# Mutations in an antibody Fv against a maltose O-acetyltransferase

The target is maltose O-acetyltransferase from Planctomycetota.

Target sequence: MTGHRMHKLRRDLWNVAIGHVPSRRVRRAWLKRMLGELADGAFCCMHVQVFDPHNIFLGERSVINASCILDGRGGPLRIAHDVDIGTCSHIWTLEHDPNDATHATRGAGVTIEDHVWIASRVTVLPGVTIGRGAVVAAGAVVTRDVEPLAIVAGAPARPVGRRDNPLTYRLNFRPRFR

Starting Fv, numbered sequentially along each chain: VH: EVQLVQSGPELKKPGASVKVSCKASGYIFTYDEINWVRQAPGQGLEWMGWINANTGEPTYADDFKGRFVFSLDTSVSTAYLQISSLKAEDTAVYYCERYSRGSNWGQGTLVTVSS VL: DIQVTQSPSSLSASVGDRVTITCITSTDIIVSMNWYQQKPGKVPKLLISGASRLKPGVPSRFSGSGSGTDFTLTISSLQPEDVATYYCLQDWGDTDTFGQGTKVEIK

A model of the two together, with the target as the first chain:
């Protein structure tokens, strides 16, 4: 079996079956073979979907909550340490030009710096950087870079406040069946 | 490719009105925003405000609350700037701009107001 | 609206000189400061976002720094093609504000 077929098989088995198993240990073992990087203490909760996972890099202690989508197809998805991504959030690196006659794709990577908190049901579009310690409120659509310590909300997301946090915490999320 | 294409130059008399268009292409218009920026001849850039292309809700800078109205036609991915009761000091180039992922500017629309 | 004061309004320097432009805001905007270049007869071009994040394709001689209320754009070695007017833009909150602009010329 070629290396290409093996990567595709690992991704497909994750998206269909292994990613839905209630054992965090089993999911982490599979993620470690599948992702471009899985650092110590990082993991995905159940029902996370991945595209081109070899191009996804997940830093120390970072948590991808249930039912998220992580997309590495259009460029590297780099998630730093102590990042918390809330349920049902989608991080895209690939899109289409709606006016292209051939429905052509275009891509750009996404960078999420350390101590970022992305709440539930957030959509992040290709090519953005979310700065250190930023907060993205639930339901936001991130279409542009988010500055460090900014709190952004809405679609399109715009700053609505400043986070007052020294960013010294280390994530220690240990769910029993997530 | 992302493009913002504006309507052509306008010559108007004081008291008239004008509507500048800004047609967007190359991205999903309704996920995003359009900013409006003014530059009088020989002067600096002035941020006029923005319109949320998802909700249609405009926000105006303090100096542009009144005679300046932002609007949309999402069926053709177009934003509009309407200026009523034109004054000589409204003579300027008006830009539309999308800041998302690399900042894209329209080519500018010169509005000239003279008696 | 947040007020932005940009200085100097103009400067003249020789090729190779280090050029510094400053913007000061009326309130703490953390790092929500951007820098634009506008060459004569052209539309503005974004050089730097987030106070210090250099945009793709922008020469490395451009750099930005600062946080809070004091922000600086630096051109480490001025080149002839850098003749332009430079603007800062604060984008903290729901309204933005341009600085007054700095016209850069070669002696």
């Amino acid at each position: 079996m070629t290396g290409h077929r093996m990567h595709k098989l690992r991704r497909d088995l994750w998206n269909v079956a292994i990613g839905h198993v209630p054992s965090r240990r089993v999911r982490r073992a599979w993620l470690k073979r599948m992702l471009g990087e899985l650092a110590d203490g990082a993991f995905c909760c159940m029902h996370v979907q991945v595209f081109d996972p070899h191009n996804i890099f997940l830093g120390e202690r970072s948590v991808i909550n249930a039912s998220c989508i992580l997309d590495g197809r259009g460029g590297p998805l780099r998630i730093a340490h102590d990042v918390d991504i809330g349920t049902c959030s989608h991080i895209w690196t690939l899109e289409h030009d709606p006016n292209d006659a051939t429905h052509a794709t275009r891509g750009a990577g996404v960078t999420i710096e350390d101590h970022v908190w992305i709440a539930s049901r957030v959509t992040v579009l290709p090519g953005v950087t979310i700065g250190r310690g930023a907060v993205v409120a639930a339901g936001a659509v991130v279409t542009r870079d988010v500055e460090p310590l900014a709190i952004v909300a809405g679609a399109p997301a715009r700053p609505v406040g400043r986070r007052d946090n020294p960013l010294t915490y280390r994530l220690n999320f240990r769910p029993r069946f997530r | 490719e992302v493009q913002l294409v504006q309507s052509g130059p306008e010559l108007k008399k004081p008291g008239a009105s004008v509507k500048v268009s800004c047609k967007a292409s190359g991205y999903i218009f309704t996920y995003d925003e359009i900013n409006w920026v003014r530059q009088a001849p020989g002067q600096g850039l002035e941020w006029m405000g923005w319109i949320n292309a998802n909700t249609g809700e405009p926000t105006y800078a303090d100096d542009f609350k009144g005679r300046f109205v932002f609007s949309l036609d999402t069926s053709v991915s177009t934003a509009y700037l309407q200026i009523s009761s034109l004054k000589a000091e409204d003579t300027a180039v008006y830009y539309c701009e999308r800041y998302s992922r690399g900042s894209n500017w329209g080519q500018g629309t010169l509005v000239t107001v003279s008696s | 609206d947040i007020q932005v004061t940009q200085s100097p309004s103009s400067l003249s320097a020789s090729v190779g000189d280090r050029v510094t432009i400053t913007c000061i805001t009326s309130t703490d905007i953390i790092v929500s400061m951007n820098w634009y270049q506008q060459k004569p007869g052209k539309v503005p071009k974004l050089l730097i976002s987030g106070a210090s994040r250099l945009k793709p394709g922008v020469p490395s001689r451009f750099s930005g720094s600062g946080s809070g209320t004091d922000f600086t754009l630096t051109i480490s070695s001025l080149q002839p093609e850098d003749v332009a007017t430079y603007y800062c833009l604060q984008d903290w909150g729901d309204t933005d504000t341009f600085g007054q602009g700095t016209k850069v010329e070669i002696k």

All structures and binding outcomes here are computer predictions rather than measurements.

## 1. Light G50A

Light G50A is predicted to weaken binding greatly, so the starting design remains the reference. The glycine, in CDR-L2, only grazes target E147, yet with alanine there the complex cannot be modelled with confidence. The site may need glycine's small size or backbone freedom.

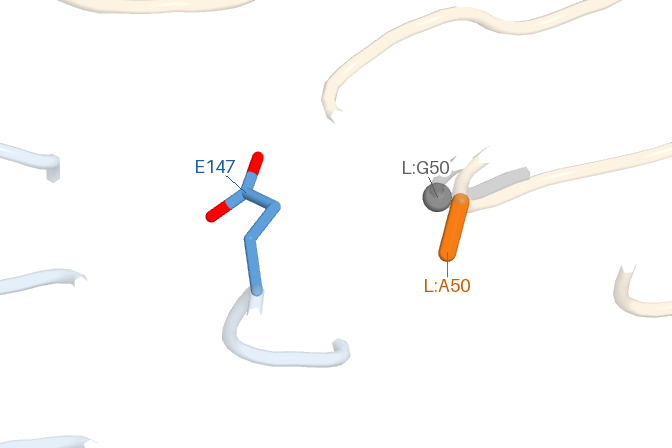
Light G50A beside target E147, with the old side chain in gray, the new one in orange and target residues in blue. Here and below, any dashes link polar atoms that lie close in one sampled model; the description keeps to bonds found in a majority of the models.

## 2. Light V31Y, R53K and D94M

Together, light V31Y, R53K and D94M give a predicted gain, and this mutant becomes the reference. In CDR-L1, tyrosine keeps valine's contact with target P148 and extends to E147. In CDR-L2, lysine retains the salt bridge to target D145 but not the one to E147. In CDR-L3, methionine lies against target R158, which aspartate hardly reached. The added packing may explain the gain, though no single mutation can be credited.

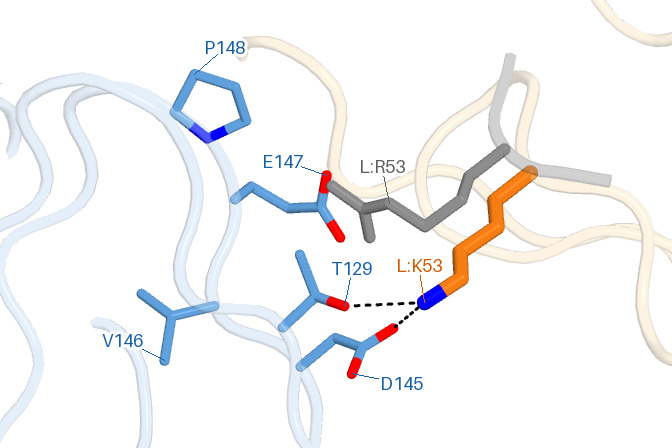
Light R53K with target D145, E147 and neighbouring residues.

## 3. Light D28G

Light D28G is predicted to diminish binding and is discarded. The CDR-L1 aspartate forms a salt bridge with target R162, whereas glycine makes no lasting contact. The charge pair therefore appears to contribute.

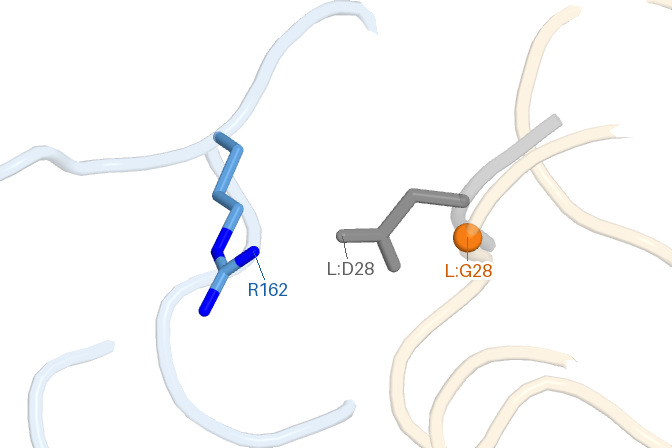
Light D28G with target R162.

## 4. Heavy Y31T and S100Y, light I30S

Combining heavy Y31T, heavy S100Y and light I30S brings a large predicted loss, leaving the reference unchanged. Before mutation, heavy Y31 in CDR-H1 skims target T143, A155 and P156, heavy S100 in CDR-H3 hydrogen-bonds to T143, and light I30 rests against target R162. The mutant has no reliable pose. Crowding at T143 or lost packing at R162 could be responsible, but the effects cannot be separated.

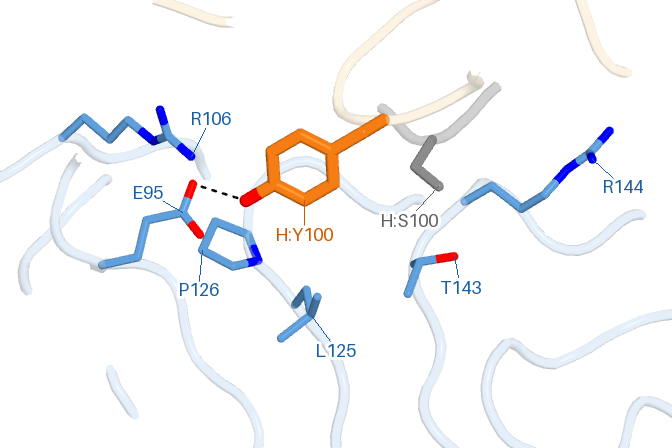
Heavy S100Y among target residues including T143 and R144.

## 5. Light S32Y

Light S32Y is predicted to boost binding greatly and is carried into the reference. Serine at this CDR-L1 position scarcely reaches target E147. Tyrosine hydrogen-bonds to the E147 backbone and packs against target E147, A150 and P159, while light W92 gives up its A150 contact. The ring probably fills a partly nonpolar space that serine left open, with the hydrogen bond anchoring it.

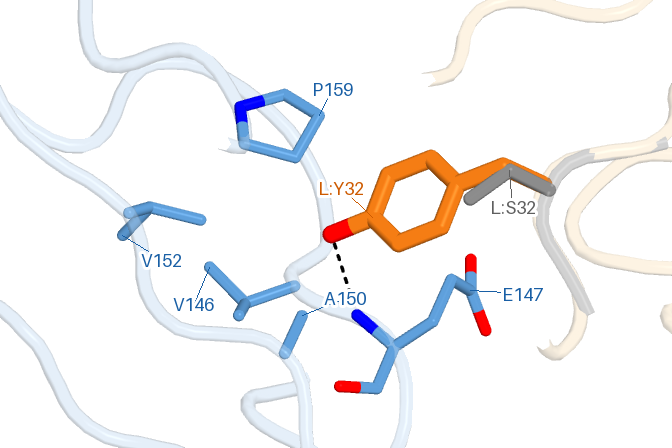
Light S32Y with target E147, A150, V152 and P159.

## 6. Light Y32S and G93P

With light Y32S and G93P, the Fv is predicted to bind far worse, and the reference stands. Serine forfeits the tyrosine's hydrogen bond and packing. Proline, which has no amide hydrogen and restricts the backbone, loses the backbone hydrogen bond from light G93 in CDR-L3 to target R158. Heavy N52 and R101 also each lose a hydrogen bond. Undoing S32Y could account for much of the loss, so the proline's share is uncertain.

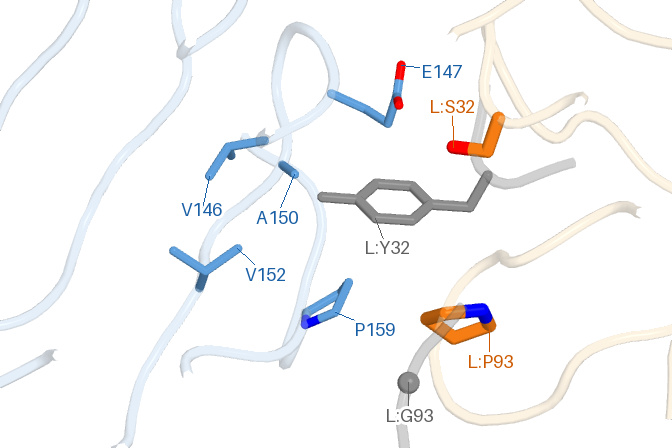
Light Y32S, from the mutant that also carries light G93P, with target E147, A150 and P159.

## 7. Light I30V

Light I30V leaves predicted binding essentially unchanged and is not adopted. Both side chains pack against target R162, suggesting that isoleucine's extra carbon adds little at this CDR-L1 site.

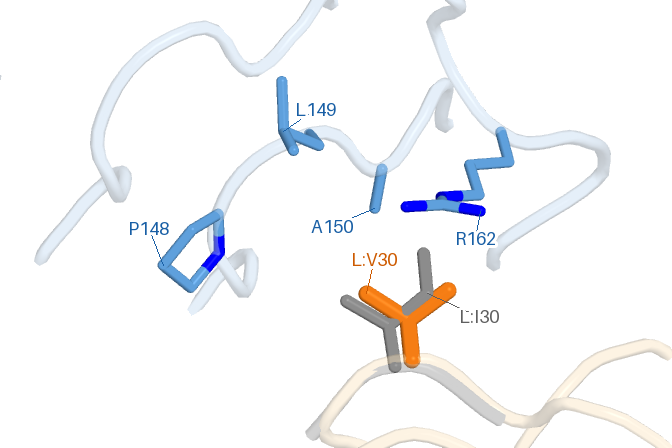
Light I30V with target P148, L149, A150 and R162.

## 8. Heavy R101F, light Y31F

Heavy R101F with light Y31F is predicted to destabilize the complex severely, and neither is kept. In CDR-H3, heavy R101 forms a salt bridge with target E95, hydrogen-bonds to the backbones of P126 and T143, and packs against L125, V128 and T143. Phenylalanine offers only packing on L125 and P126. Light F31 preserves the tyrosine's contacts with target E147 and P148, making the arginine's removal the likelier cause.

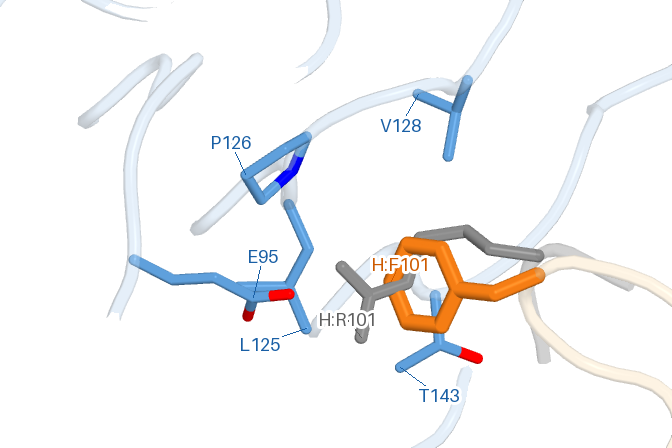
Heavy R101F with target E95, L125, P126, V128 and T143.

## 9. Heavy G26N, light G50N

A large predicted loss follows from heavy G26N and light G50N, so the reference is retained. In CDR-H1, the heavy G26 backbone hydrogen-bonds to target N99 and R106, while asparagine engages only N99. Light N50 gains packing and a hydrogen bond with target E147, but heavy S100 and R101 lose some contact with target T143 and V128. Making room for the side chains may displace CDR-H3. As with light G50A, replacing a glycine appears costly, although either mutation could be responsible here.

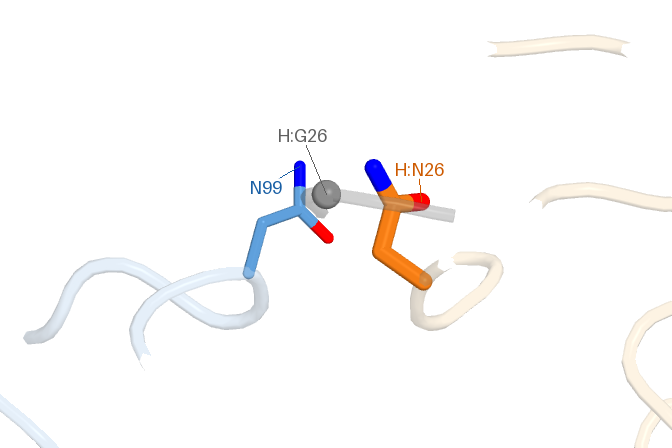
Heavy G26N near target N99, with the old binder superimposed on the new pose.

## 10. Heavy I28D and Y99R

Heavy I28D and Y99R together are predicted to strengthen binding, making this mutant the reference. Heavy position 28, in CDR-H1, only brushes target P98 before and after. In CDR-H3, tyrosine's packing on target R144 gives way to an arginine close to the like charges of R144 and R158, normally an unfavorable arrangement. These contacts do not explain the gain. Indirect effects may contribute, since heavy Y31 now packs against target V141 and heavy N54 gains a hydrogen bond to the A155 backbone.

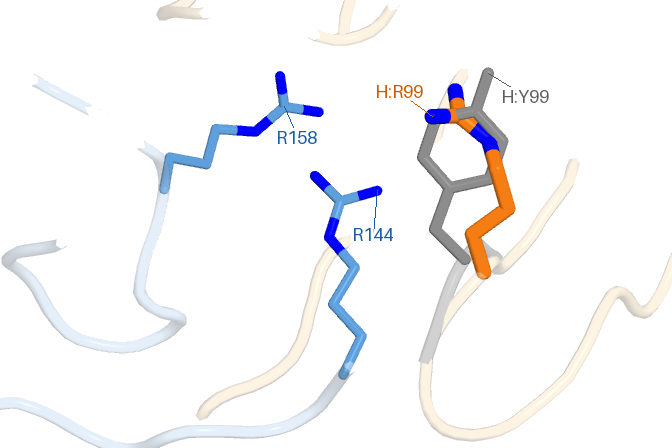
Heavy Y99R with target R144 and R158.

## 11. Light Y32S

On its own, light Y32S is predicted to weaken binding sharply, and the reference keeps its tyrosine. The hydrogen bond to target E147 and the packing on E147, A150 and P159 disappear. Light W92 recovers contact with A150, apparently without compensating. This reversal supports light Y32 as a major anchor.

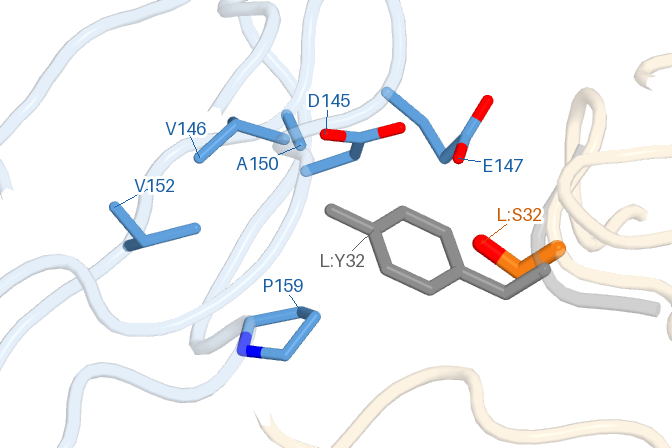
Light Y32S with target E147, A150, P159 and nearby residues.

## 12. Heavy R101L

The heavy R101L mutant is predicted to bind worse and is set aside. Leucine packs against target G127 and V128 but loses the salt bridge to E95 and the hydrogen bonds to P126 and T143. A few new contacts elsewhere do not offset this. As with phenylalanine, nonpolar bulk seems unable to replace arginine's polar interactions.

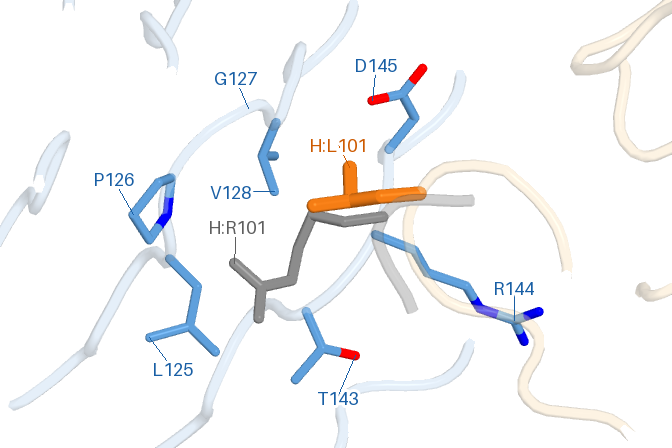
Heavy R101L with target P126, G127, V128 and T143.

## 13. Heavy G26Q and N52R, light D91T

Heavy G26Q, heavy N52R and light D91T are jointly predicted to diminish binding greatly, and none is retained. Heavy Q26 loses the backbone hydrogen bonds to target N99 and R106. In CDR-H2, heavy R52 trades a hydrogen bond to the target A155 backbone for packing on P156. In CDR-L3, neutral light T91 cannot preserve the salt bridge to target R144. Heavy S100 also loses its hold on target T143. With so many polar contacts removed, no one mutation can be blamed.

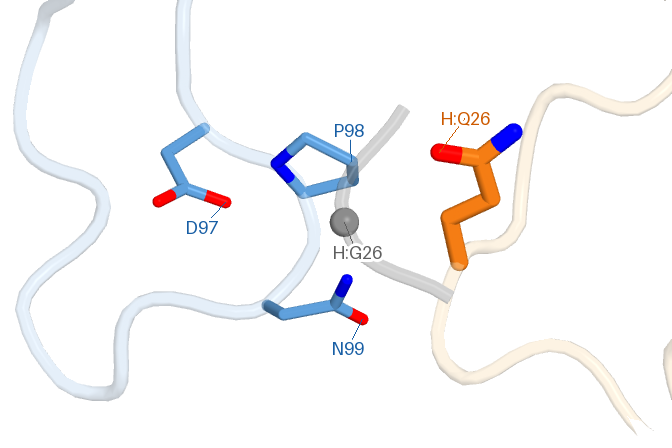
Heavy G26Q with target D97, P98 and N99.

## 14. Heavy R101K, light W92Y and G93A

The combination of heavy R101K, light W92Y and light G93A yields a large predicted loss and does not replace the reference. Lysine keeps the salt bridge to target E95 and the backbone-to-backbone bond with T143, but loses arginine's packing and other hydrogen bonds. Light Y92 covers target P159 and G161 but no longer R162, while light A93 preserves the backbone bond to R158. Heavy E1, G26 and N54 each lose a hydrogen bond too. Charge alone may be insufficient at heavy 101, though the light mutations could share responsibility.

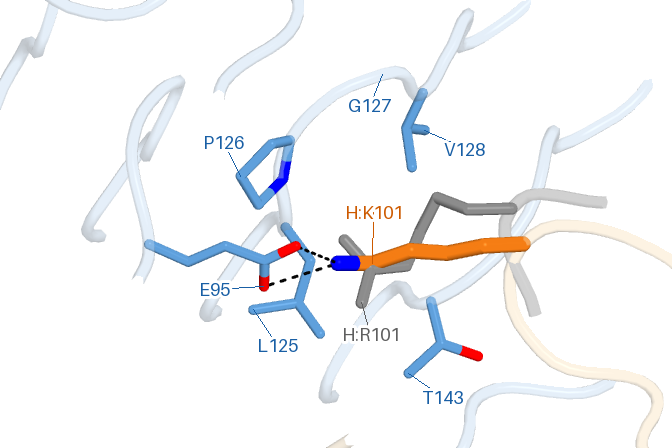
Heavy R101K with target E95, L125, P126, V128 and T143.

## What the target wants from a binder

The best design is mutant 10, which is predicted to bind far better than the start. It carries heavy I28D and Y99R with light V31Y, S32Y, R53K and D94M.

Final sequence: VH: EVQLVQSGPELKKPGASVKVSCKASGYDFTYDEINWVRQAPGQGLEWMGWINANTGEPTYADDFKGRFVFSLDTSVSTAYLQISSLKAEDTAVYYCERRSRGSNWGQGTLVTVSS VL: DIQVTQSPSSLSASVGDRVTITCITSTDIIYYMNWYQQKPGKVPKLLISGASKLKPGVPSRFSGSGSGTDFTLTISSLQPEDVATYYCLQDWGMTDTFGQGTKVEIK

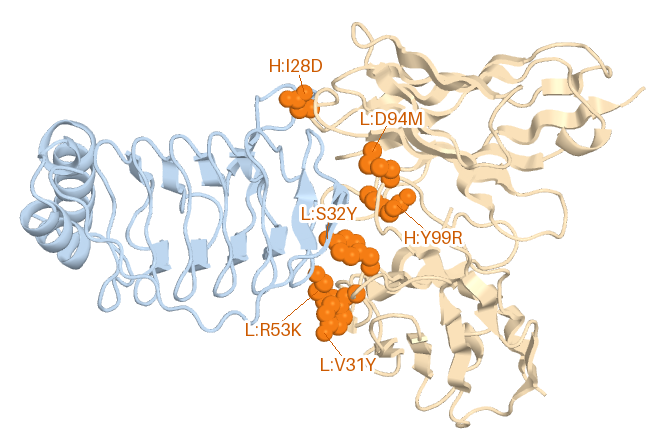
The final complex, with the target in pale blue, the binder in pale orange and side chains that differ from the start as orange spheres.

The predictions most clearly favor tyrosine at light 32, packing against target E147, A150 and P159, and arginine at heavy 101, combining a salt bridge to target E95 with hydrogen bonds and packing. They also favor aspartate at light 28 opposite target R162, while light 30 accepts isoleucine or valine.

The modelled interface has further charge pairs, none tested alone: heavy E33, light D91 and light D96 face target R144 or R158, and light K53 faces target D145 and E147. Light Y31, W92 and M94 supply packing, while heavy N52, N54 and S100 supply hydrogen bonds.

The predictions argue against shrinking light Y32, making heavy 101 nonpolar, removing the charge at light 28, or replacing light G50. Heavy G26 also seems best preserved, although it was changed only alongside other residues.